# Nanobody variants against bacterial ribosomal protein uS5

The nanobody covers a patch of uS5, a protein of the bacterial small ribosomal subunit, where a strand runs alongside helices. The surface mixes hydrophobic side chains with acidic ones.

Target sequence: MSAINPSELDLQEETVIKINRTAKVTSRGKRFRFSALVAIGDAKGHIGIGLGKSNEVISAIQKGKDIARRNIVKIPVINGTVPHKIIGKHGASRVIIKPASPGTGIIAGGGVRAVMEQVGIHNVLTKRYGSKNSSNMVFATLNGLLNLKDAVAIANKRGIRIGEVFS

Starting nanobody: QVQLQESGGGLVQAGGSLRLSCAASGTDIRILRMGWYRQAPGKEREFVAAIRSGGGANYADSVKGRFTISRDNAKNTVYLQMNSLKPEDTAVYYCAVLVRNIPRNRMPVYWGQGTQVTVSS

Folding the sequences together gives this model.
Amino acid sequence: MSAINPSELDLQEETVIKINRTAKVTSRGKRFRFSALVAIGDAKGHIGIGLGKSNEVISAIQKGKDIARRNIVKIPVINGTVPHKIIGKHGASRVIIKPASPGTGIIAGGGVRAVMEQVGIHNVLTKRYGSKNSSNMVFATLNGLLNLKDAVAIANKRGIRIGEVFS
Amino acid sequence: QVQLQESGGGLVQAGGSLRLSCAASGTDIRILRMGWYRQAPGKEREFVAAIRSGGGANYADSVKGRFTISRDNAKNTVYLQMNSLKPEDTAVYYCAVLVRNIPRNRMPVYWGQGTQVTVSS
Repeated sequence: MSAINPSELDLQEETVIKINRTAKVTSRGKRFRFSALVAIGDAKGHIGIGLGKSNEVISAIQKGKDIARRNIVKIPVINGTVPHKIIGKHGASRVIIKPASPGTGIIAGGGVRAVMEQVGIHNVLTKRYGSKNSSNMVFATLNGLLNLKDAVAIANKRGIRIGEVFS
Repeated sequence: QVQLQESGGGLVQAGGSLRLSCAASGTDIRILRMGWYRQAPGKEREFVAAIRSGGGANYADSVKGRFTISRDNAKNTVYLQMNSLKPEDTAVYYCAVLVRNIPRNRMPVYWGQGTQVTVSS
């Protein structure tokens, strides 16, 4: 099982989905810690998600980008959409992801939209349930996308043409 | 630690030109999206121009064709060349470090102190 080499991809500029700041009280005063939730992809089926942490916001973003690049996965995007309905879950969050016809656009909020744009899904219907935490929603979306089956594999399994998978 | 220092503002007659500079310290602008915003008295701060790490630029409609954003990575400095200035361009101009964020595609995370540009008629 080989990792995808991010240097072989034409990666887009990363999307910073959420920055969180926390204060940590030490013996020397208040110090801030930052986390940055980052998505990066090539708009051609590759997507990575990373949560970077640092005491400085630019550094947190760069760490998140580095993590996302190391964890890039391939998603079976077809004709600008997903091949079938899937439900992604993470913690108390669920995201329903359904195929959509051209012209529909991305029907998604916040972090879910960021993931879809980075991976190259242009038409999709989504619905969020449970905890609306940005991190959980993004990872629920990614988990759903990771469980998508290739349209060719579905067609072969059912003995039908690829076009009929979407009907 | 990240500091942005704007310079080059001043008073100029309509139709004139100014070049603003934004010197950065505590970070490497080569890997950053940088931008310019402006705020006229009594108005909200508005987007003017941005430049990506790869050099691509985008502009507010009100300044397209008149303003050019550029960078000098060796000097860690971003510029805004402003030509054909109008009284409506009068504002405090701010340099910013930007990150890409949905839905607006831009999120300022650091600001400079600003430099005043006044365009007399």

On the target, the strand supplies T15, V16 and I19, the helices supply V57, I58, I61, Q62, E117 and Q118, and loops add E13, E14 and E56. Numbering is sequential along each chain and follows no antibody scheme.

All structures and binding changes here are computational predictions, not measurements. Each variant is made from, and compared with, the parent sequence, meaning the best design up to that point. Every change is in the nanobody.

## 1. T27I/N101V

Predicted affinity stays about the same with T27I/N101V. In CDR1, I27 packs against target I58, which threonine only grazed. In CDR3, V101 trades a hydrogen bond to the backbone of target V16 for packing against that residue, and binder I102 gains a backbone hydrogen bond there. However, binder R100 stops packing on target E13 and binder M107 leaves target I19. Gains and losses appear to cancel, and neither change is kept.

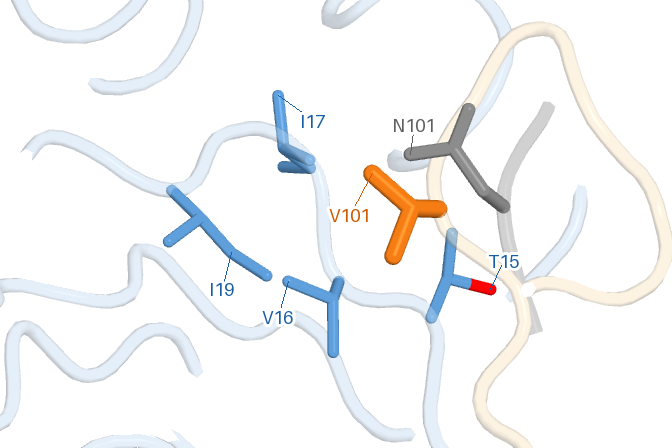
N101V beside target T15, V16, I17 and I19, with the old side chain gray, the new one orange and target residues blue, as in all the close-ups. The close-ups each come from a single predicted structure, whose polar contacts are dashed; the text follows the consensus of the predictions, so the two can differ.

## 2. R52K/R106L

With R52K/R106L, predicted affinity increases. R52 in CDR2 only brushed target E13, and the lysine has no steady contact. Position 106 in CDR3 has none before or after. Binder Y110 does gain packing against target E56, so the loop may settle differently, but the contacts do not reveal which change helps. Both enter the parent sequence.

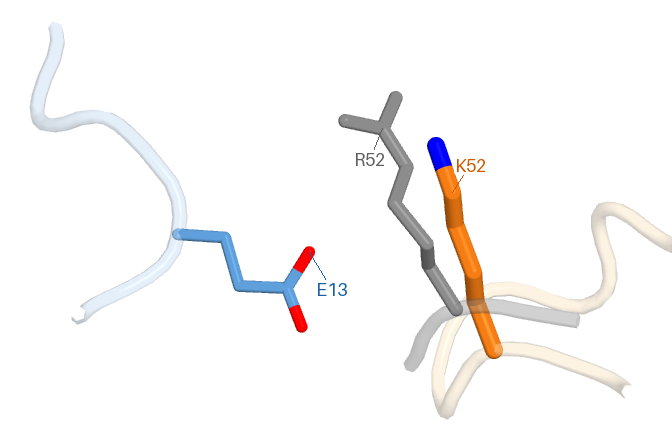
R52K shown with target E13.

## 3. R100T

R100T makes predicted affinity fall sharply. In the parent sequence, this CDR3 arginine lies against target E13 and hydrogen-bonds to its backbone, to T15 and, main chain to main chain, to V16. The variant cannot be placed reliably on the target. Threonine is short and uncharged, so it probably cannot reach the same partners or complement the acidic surroundings. R100 stays.

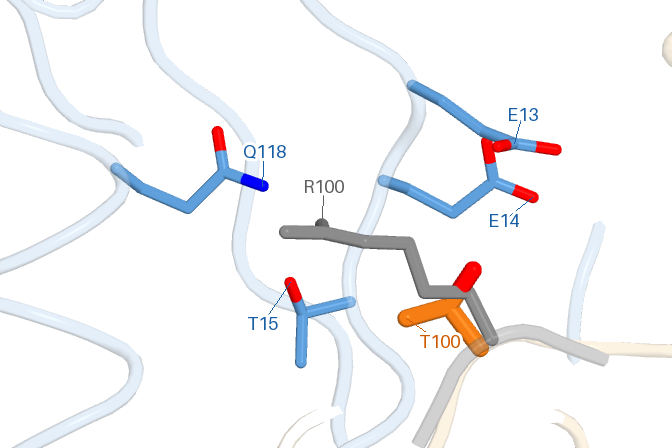
R100T shown with target E13, E14, T15 and Q118.

## 4. I31W/R100Y

Predicted affinity decreases steeply for I31W/R100Y, and no dependable binding pose emerges. I31 in CDR1 had only slight contact with target Q62, and tryptophan adds considerable bulk there. Tyrosine at 100 has length but lacks arginine's charge and flexibility. Losing R100 could be enough, given variant 3, although W31 may contribute. Both are discarded.

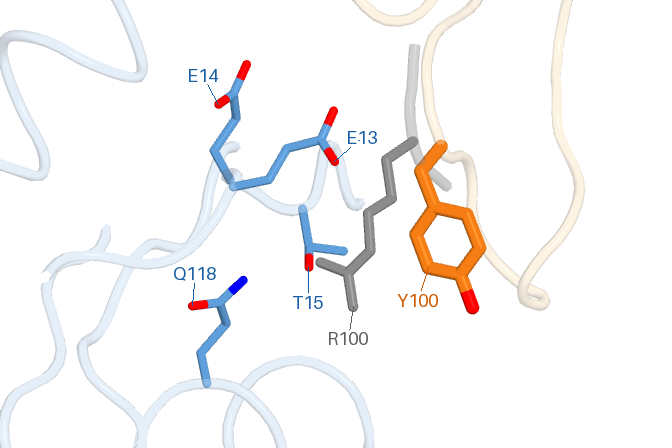
R100Y alongside target E13, E14, T15 and Q118.

## 5. R100T/R104N

The pair R100T/R104N also brings a large fall in predicted affinity, with an uncertain pose. Besides replacing the arginine at target E13 and T15, it removes the salt bridge from CDR3's R104 to target E117. Since R100T already causes a large drop alone, the cost of R104N cannot be read from this. The parent sequence is unchanged.

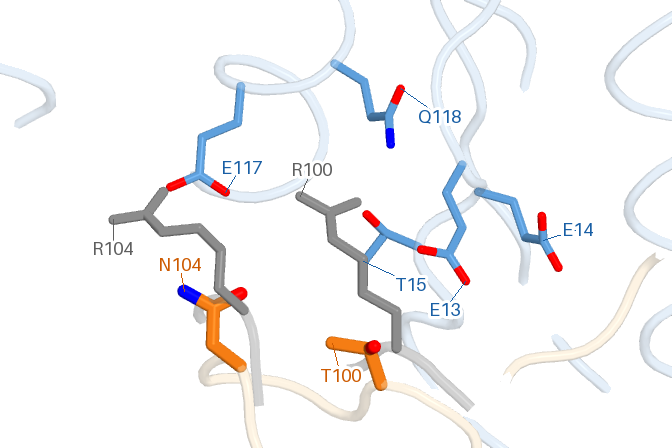
R100T/R104N with target E13, E14, T15, E117 and Q118.

## 6. R33Y/R104S

For R33Y/R104S, predicted affinity falls a long way. Both arginines formed salt bridges, R33 in CDR1 with target E13 and R104 with target E117, and the variant has no convincing placement. Lost charge pairing or a poor fit of the tyrosine ring could be responsible, but the changes cannot be separated. Neither is carried forward.

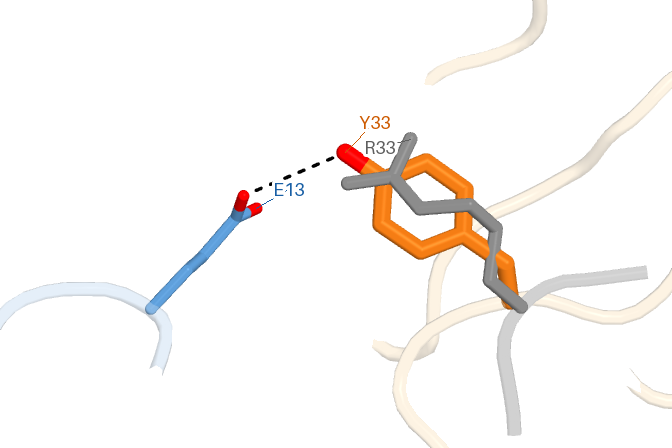
R33Y next to target E13.

## 7. V99L

V99L decreases predicted affinity greatly. The CDR3 valine packs against target V16, and with leucine the nanobody has no well-defined pose. Both residues are hydrophobic, so shape is the likely issue. Leucine reaches farther and lacks the branch near the backbone that suits valine to an extended chain. V99 is retained.

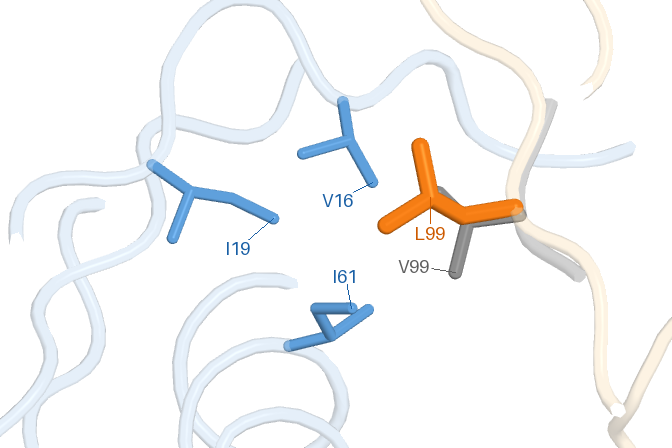
V99L with target V16, I19 and I61.

## 8. T27I/Y110P

Predicted affinity falls heavily with T27I/Y110P, leaving no trustworthy pose. Y110, at the end of CDR3, hydrogen-bonded to target E56 and lay across E56, V57 and I58, while T27 only skimmed I58. Proline removes the aromatic ring and hydroxyl and constrains the backbone. T27I was tolerated in variant 1, making Y110P the likelier cause. Both are dropped.

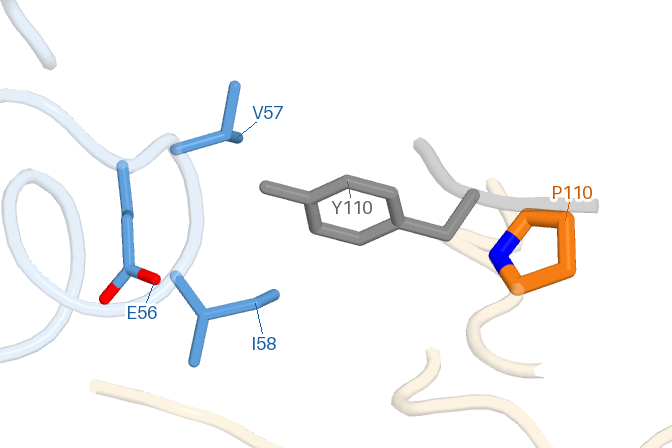
Y110P beside target E56, V57 and I58.

## 9. M107L

M107L leaves predicted affinity essentially level. The CDR3 methionine packed against target I19, whereas the shorter leucine hardly reaches it. The salt bridge between binder R104 and target E117 also disappears. Neither contact therefore seems essential in this setting. With no gain, the parent sequence keeps M107.

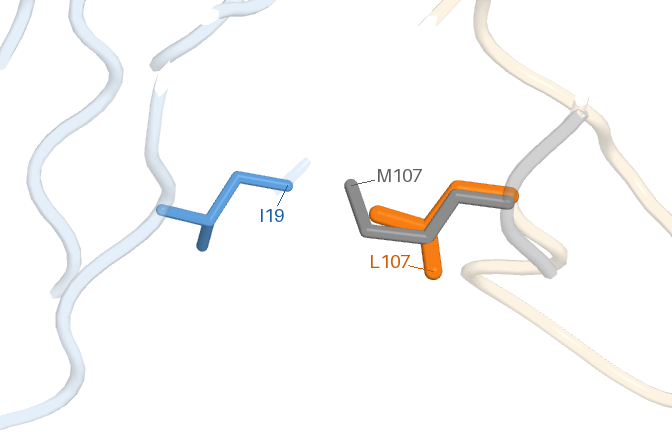
M107L next to target I19.

## 10. V99N/P103A

A large decrease in predicted affinity follows V99N/P103A, and the pose becomes unreliable. Asparagine puts a polar amide where valine packed against target V16. P103 had no stable target contact, but it may have stiffened CDR3. Either change could hurt, and neither is kept.

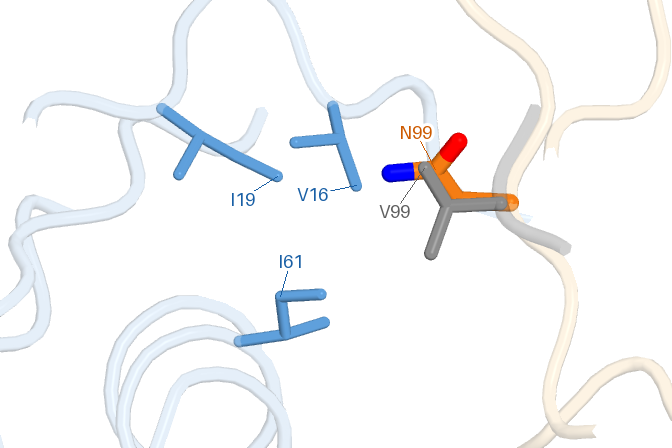
V99N shown with target V16, I19 and I61.

## 11. R33N

Predicted affinity rises with R33N. The salt bridge to target E13 becomes a hydrogen bond, and the interface rearranges. Binder P103 now packs against target E117 and binder V109 against I19, while binder L32 loses its packing on I58, and binder I102 on G110 and A114. A compact polar side chain may satisfy E13 while letting CDR3 seat better. N33 joins the parent sequence.

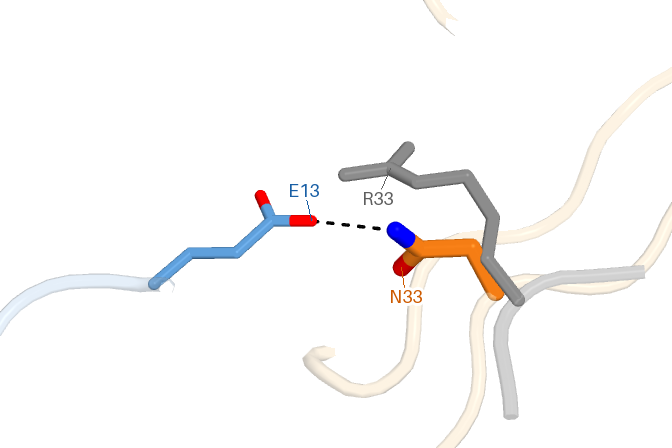
R33N beside target E13.

## 12. V99L/R100P

V99L/R100P sends predicted affinity far down, and the binding mode is uncertain. In the current parent sequence, V99 packs against target V16 and I61, while R100 bonds to E13, T15 and V16. Proline lacks both arginine's reach and a backbone NH for strand pairing. V99L was already damaging alone, so proline's share is unknown. Both are rejected.

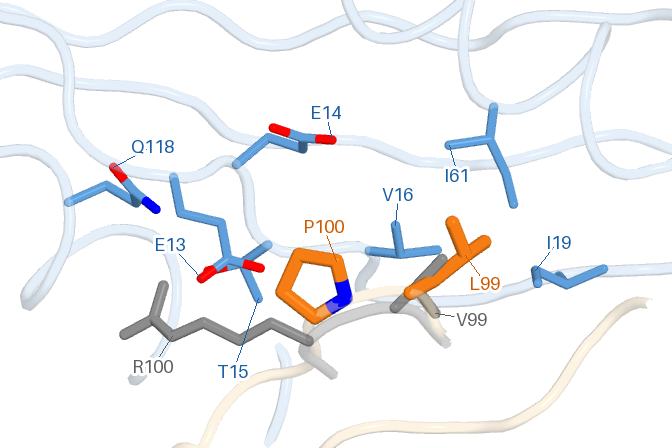
V99L/R100P laid onto the parent sequence's pose, with target E13, E14, T15, V16, I19, I61 and Q118.

## 13. N33E/N101H

With N33E/N101H, predicted affinity decreases markedly and no credible pose remains. Glutamate places a negative charge where N33 hydrogen-bonded to target E13, which plausibly causes repulsion. Histidine also adds bulk where N101 lightly touched target T15 and V16, so the blame may be shared. Both asparagines stay.

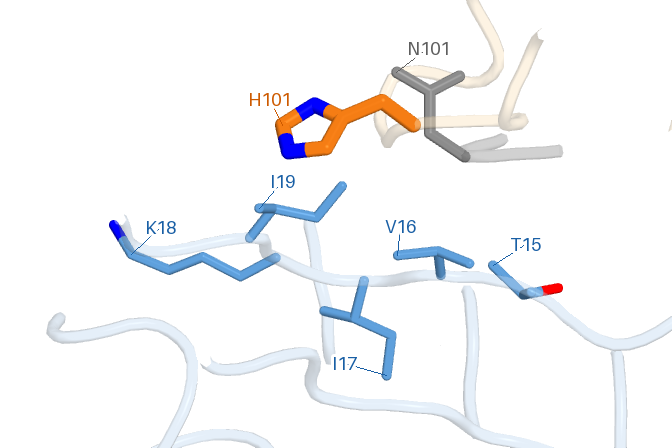
N101H along target T15, V16, I17, K18 and I19.

## 14. N101L/V109P

Predicted affinity falls substantially for N101L/V109P, again without a dependable pose. N101 had only marginal contact with target T15 and V16, whereas V109 in CDR3 sat against I19 and I61. Proline could disturb that packing and the local backbone. Valine was tolerated at 101 earlier, which points tentatively to V109P, though leucine has a different shape. Neither is adopted.

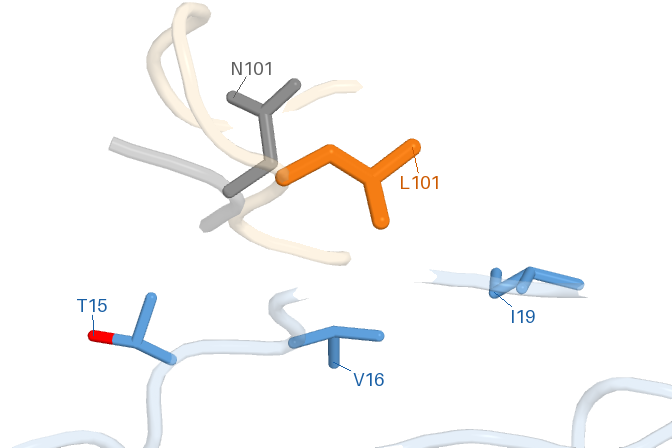
N101L near target T15, V16 and I19.

## 15. I31V/K52R

I31V/K52R increases predicted affinity. V31 grazes target Q62 much as isoleucine did. K52, which in this parent sequence forms a salt bridge with target E13, reverts to an arginine that scarcely contacts it. These contacts do not explain the gain. Opposite changes at 52 have now each accompanied an improvement, so neither residue is clearly preferred. Both changes are carried forward.

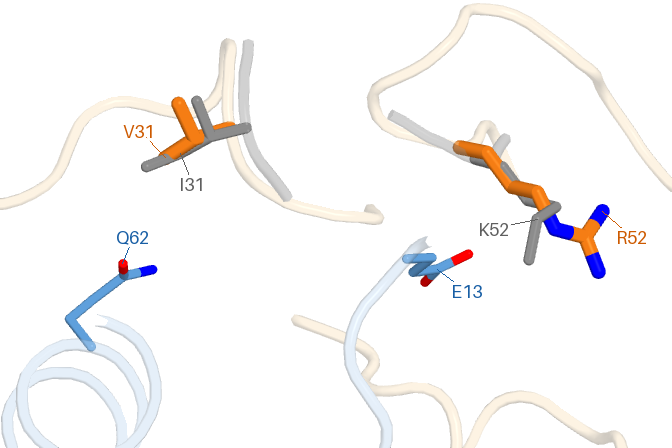
I31V/K52R with target E13 and Q62.

## 16. N33W/Y110T

Predicted affinity falls far with N33W/Y110T. W33 keeps a hydrogen bond to target E13 and adds packing. Binder N101 gains hydrogen bonds to the backbone of target V16 and I17, and binder M107 packs against I19. However, T110 only brushes target I58, where tyrosine covered V57 and I58, and binder V99 loses target I61. The lost hydrophobic packing on the helix may outweigh the additions, though neither change is isolated. Both are discarded.

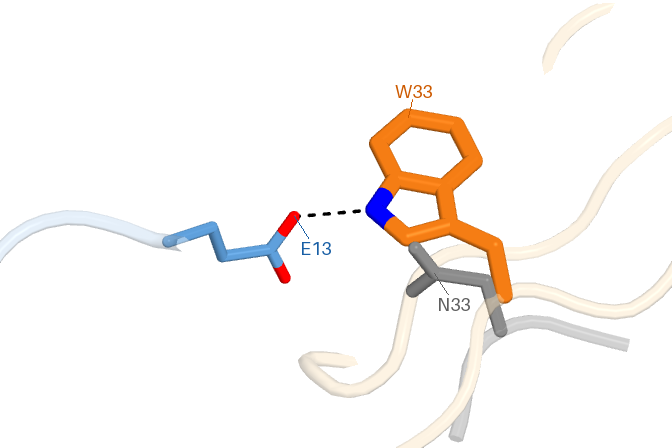
N33W beside target E13.

## 17. L32T

L32T produces a large decrease in predicted affinity, with no reliable pose. This CDR1 leucine had only a glancing contact with target Q62, too little to explain the result. A large hydrophobic residue may be needed here to support the binder's loops, a role that small, polar threonine would fill poorly. L32 stays.

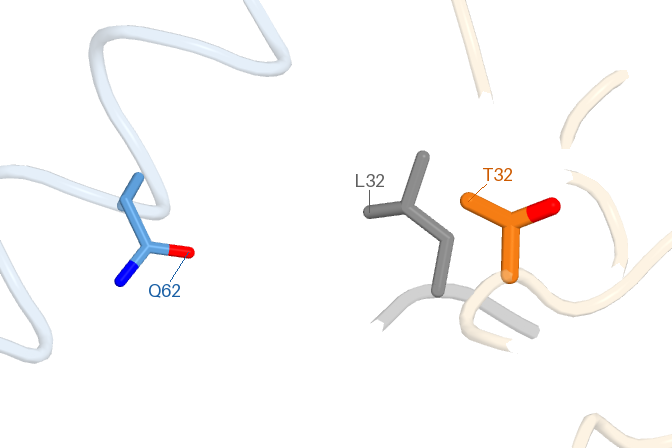
L32T near target Q62.

## 18. L32F

Predicted affinity is about unchanged with L32F. Phenylalanine packs against target I58 and Q62, where leucine just skimmed Q62. That fits the idea that position 32 needs hydrophobic bulk, although the extra contact brings no clear benefit. The parent sequence keeps leucine.

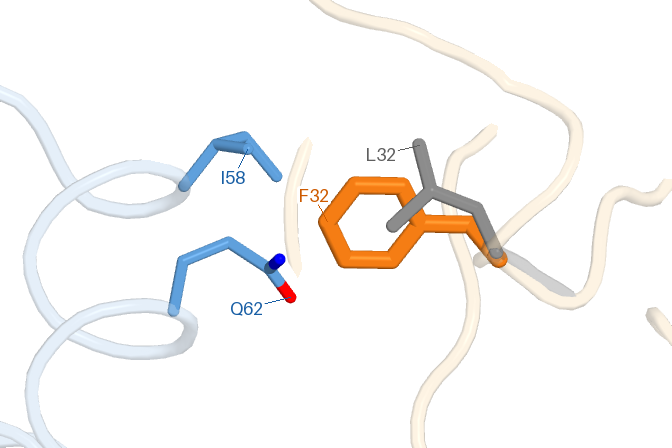
L32F with target I58 and Q62.

## The final design

The best design overall is variant 15, which differs from the start by I31V/R33N/R106L, with position 52 back to arginine. Its predicted affinity is far higher than the starting nanobody's, and the modelled interface is moderately confident.

Final sequence: QVQLQESGGGLVQAGGSLRLSCAASGTDIRVLNMGWYRQAPGKEREFVAAIRSGGGANYADSVKGRFTISRDNAKNTVYLQMNSLKPEDTAVYYCAVLVRNIPRNLMPVYWGQGTQVTVSS

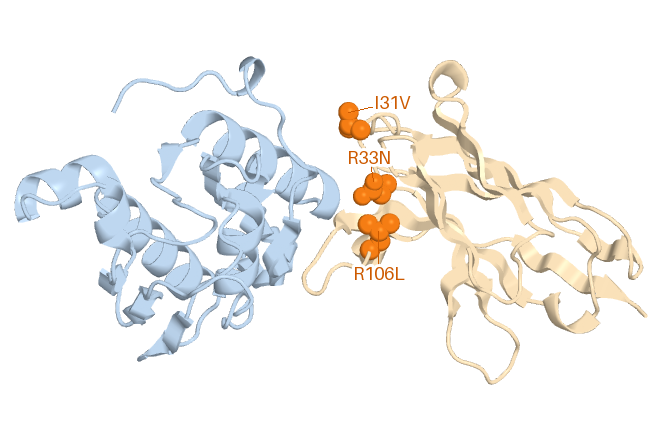
The final complex, with the target pale blue, the binder pale orange and side chains that differ from the start as orange spheres.

## What this target wants from a binder

The predictions favor a CDR3 that pairs with the target strand while covering the neighboring hydrophobic patch. Arginine at binder position 100 is central. In the final model it packs against target E13, hydrogen-bonds to T15, pairs with the V16 backbone and forms a salt bridge with E117.

The hydrophobic patch appears to need closely fitting side chains. Binder V99 meets target V16 and I61, binder V109 meets I19 and I61, and the ring of binder Y110 covers V57 and I58. Binder V97 and framework V2 add packing against I58, and the V2 backbone hydrogen-bonds to E56.

In CDR1, the predictions favor asparagine over arginine at 33, facing target E13, and a large hydrophobic residue, leucine or phenylalanine, at 32. V31 and L106 are retained, but neither was tested alone.

They argue against replacing R100, lengthening V99 or putting threonine at 32. On the weaker evidence of paired changes, they also disfavor proline at 109 or 110, a small residue at 110, and an acidic or aromatic residue at 33. Added contacts or salt bridges do not by themselves guarantee higher predicted affinity.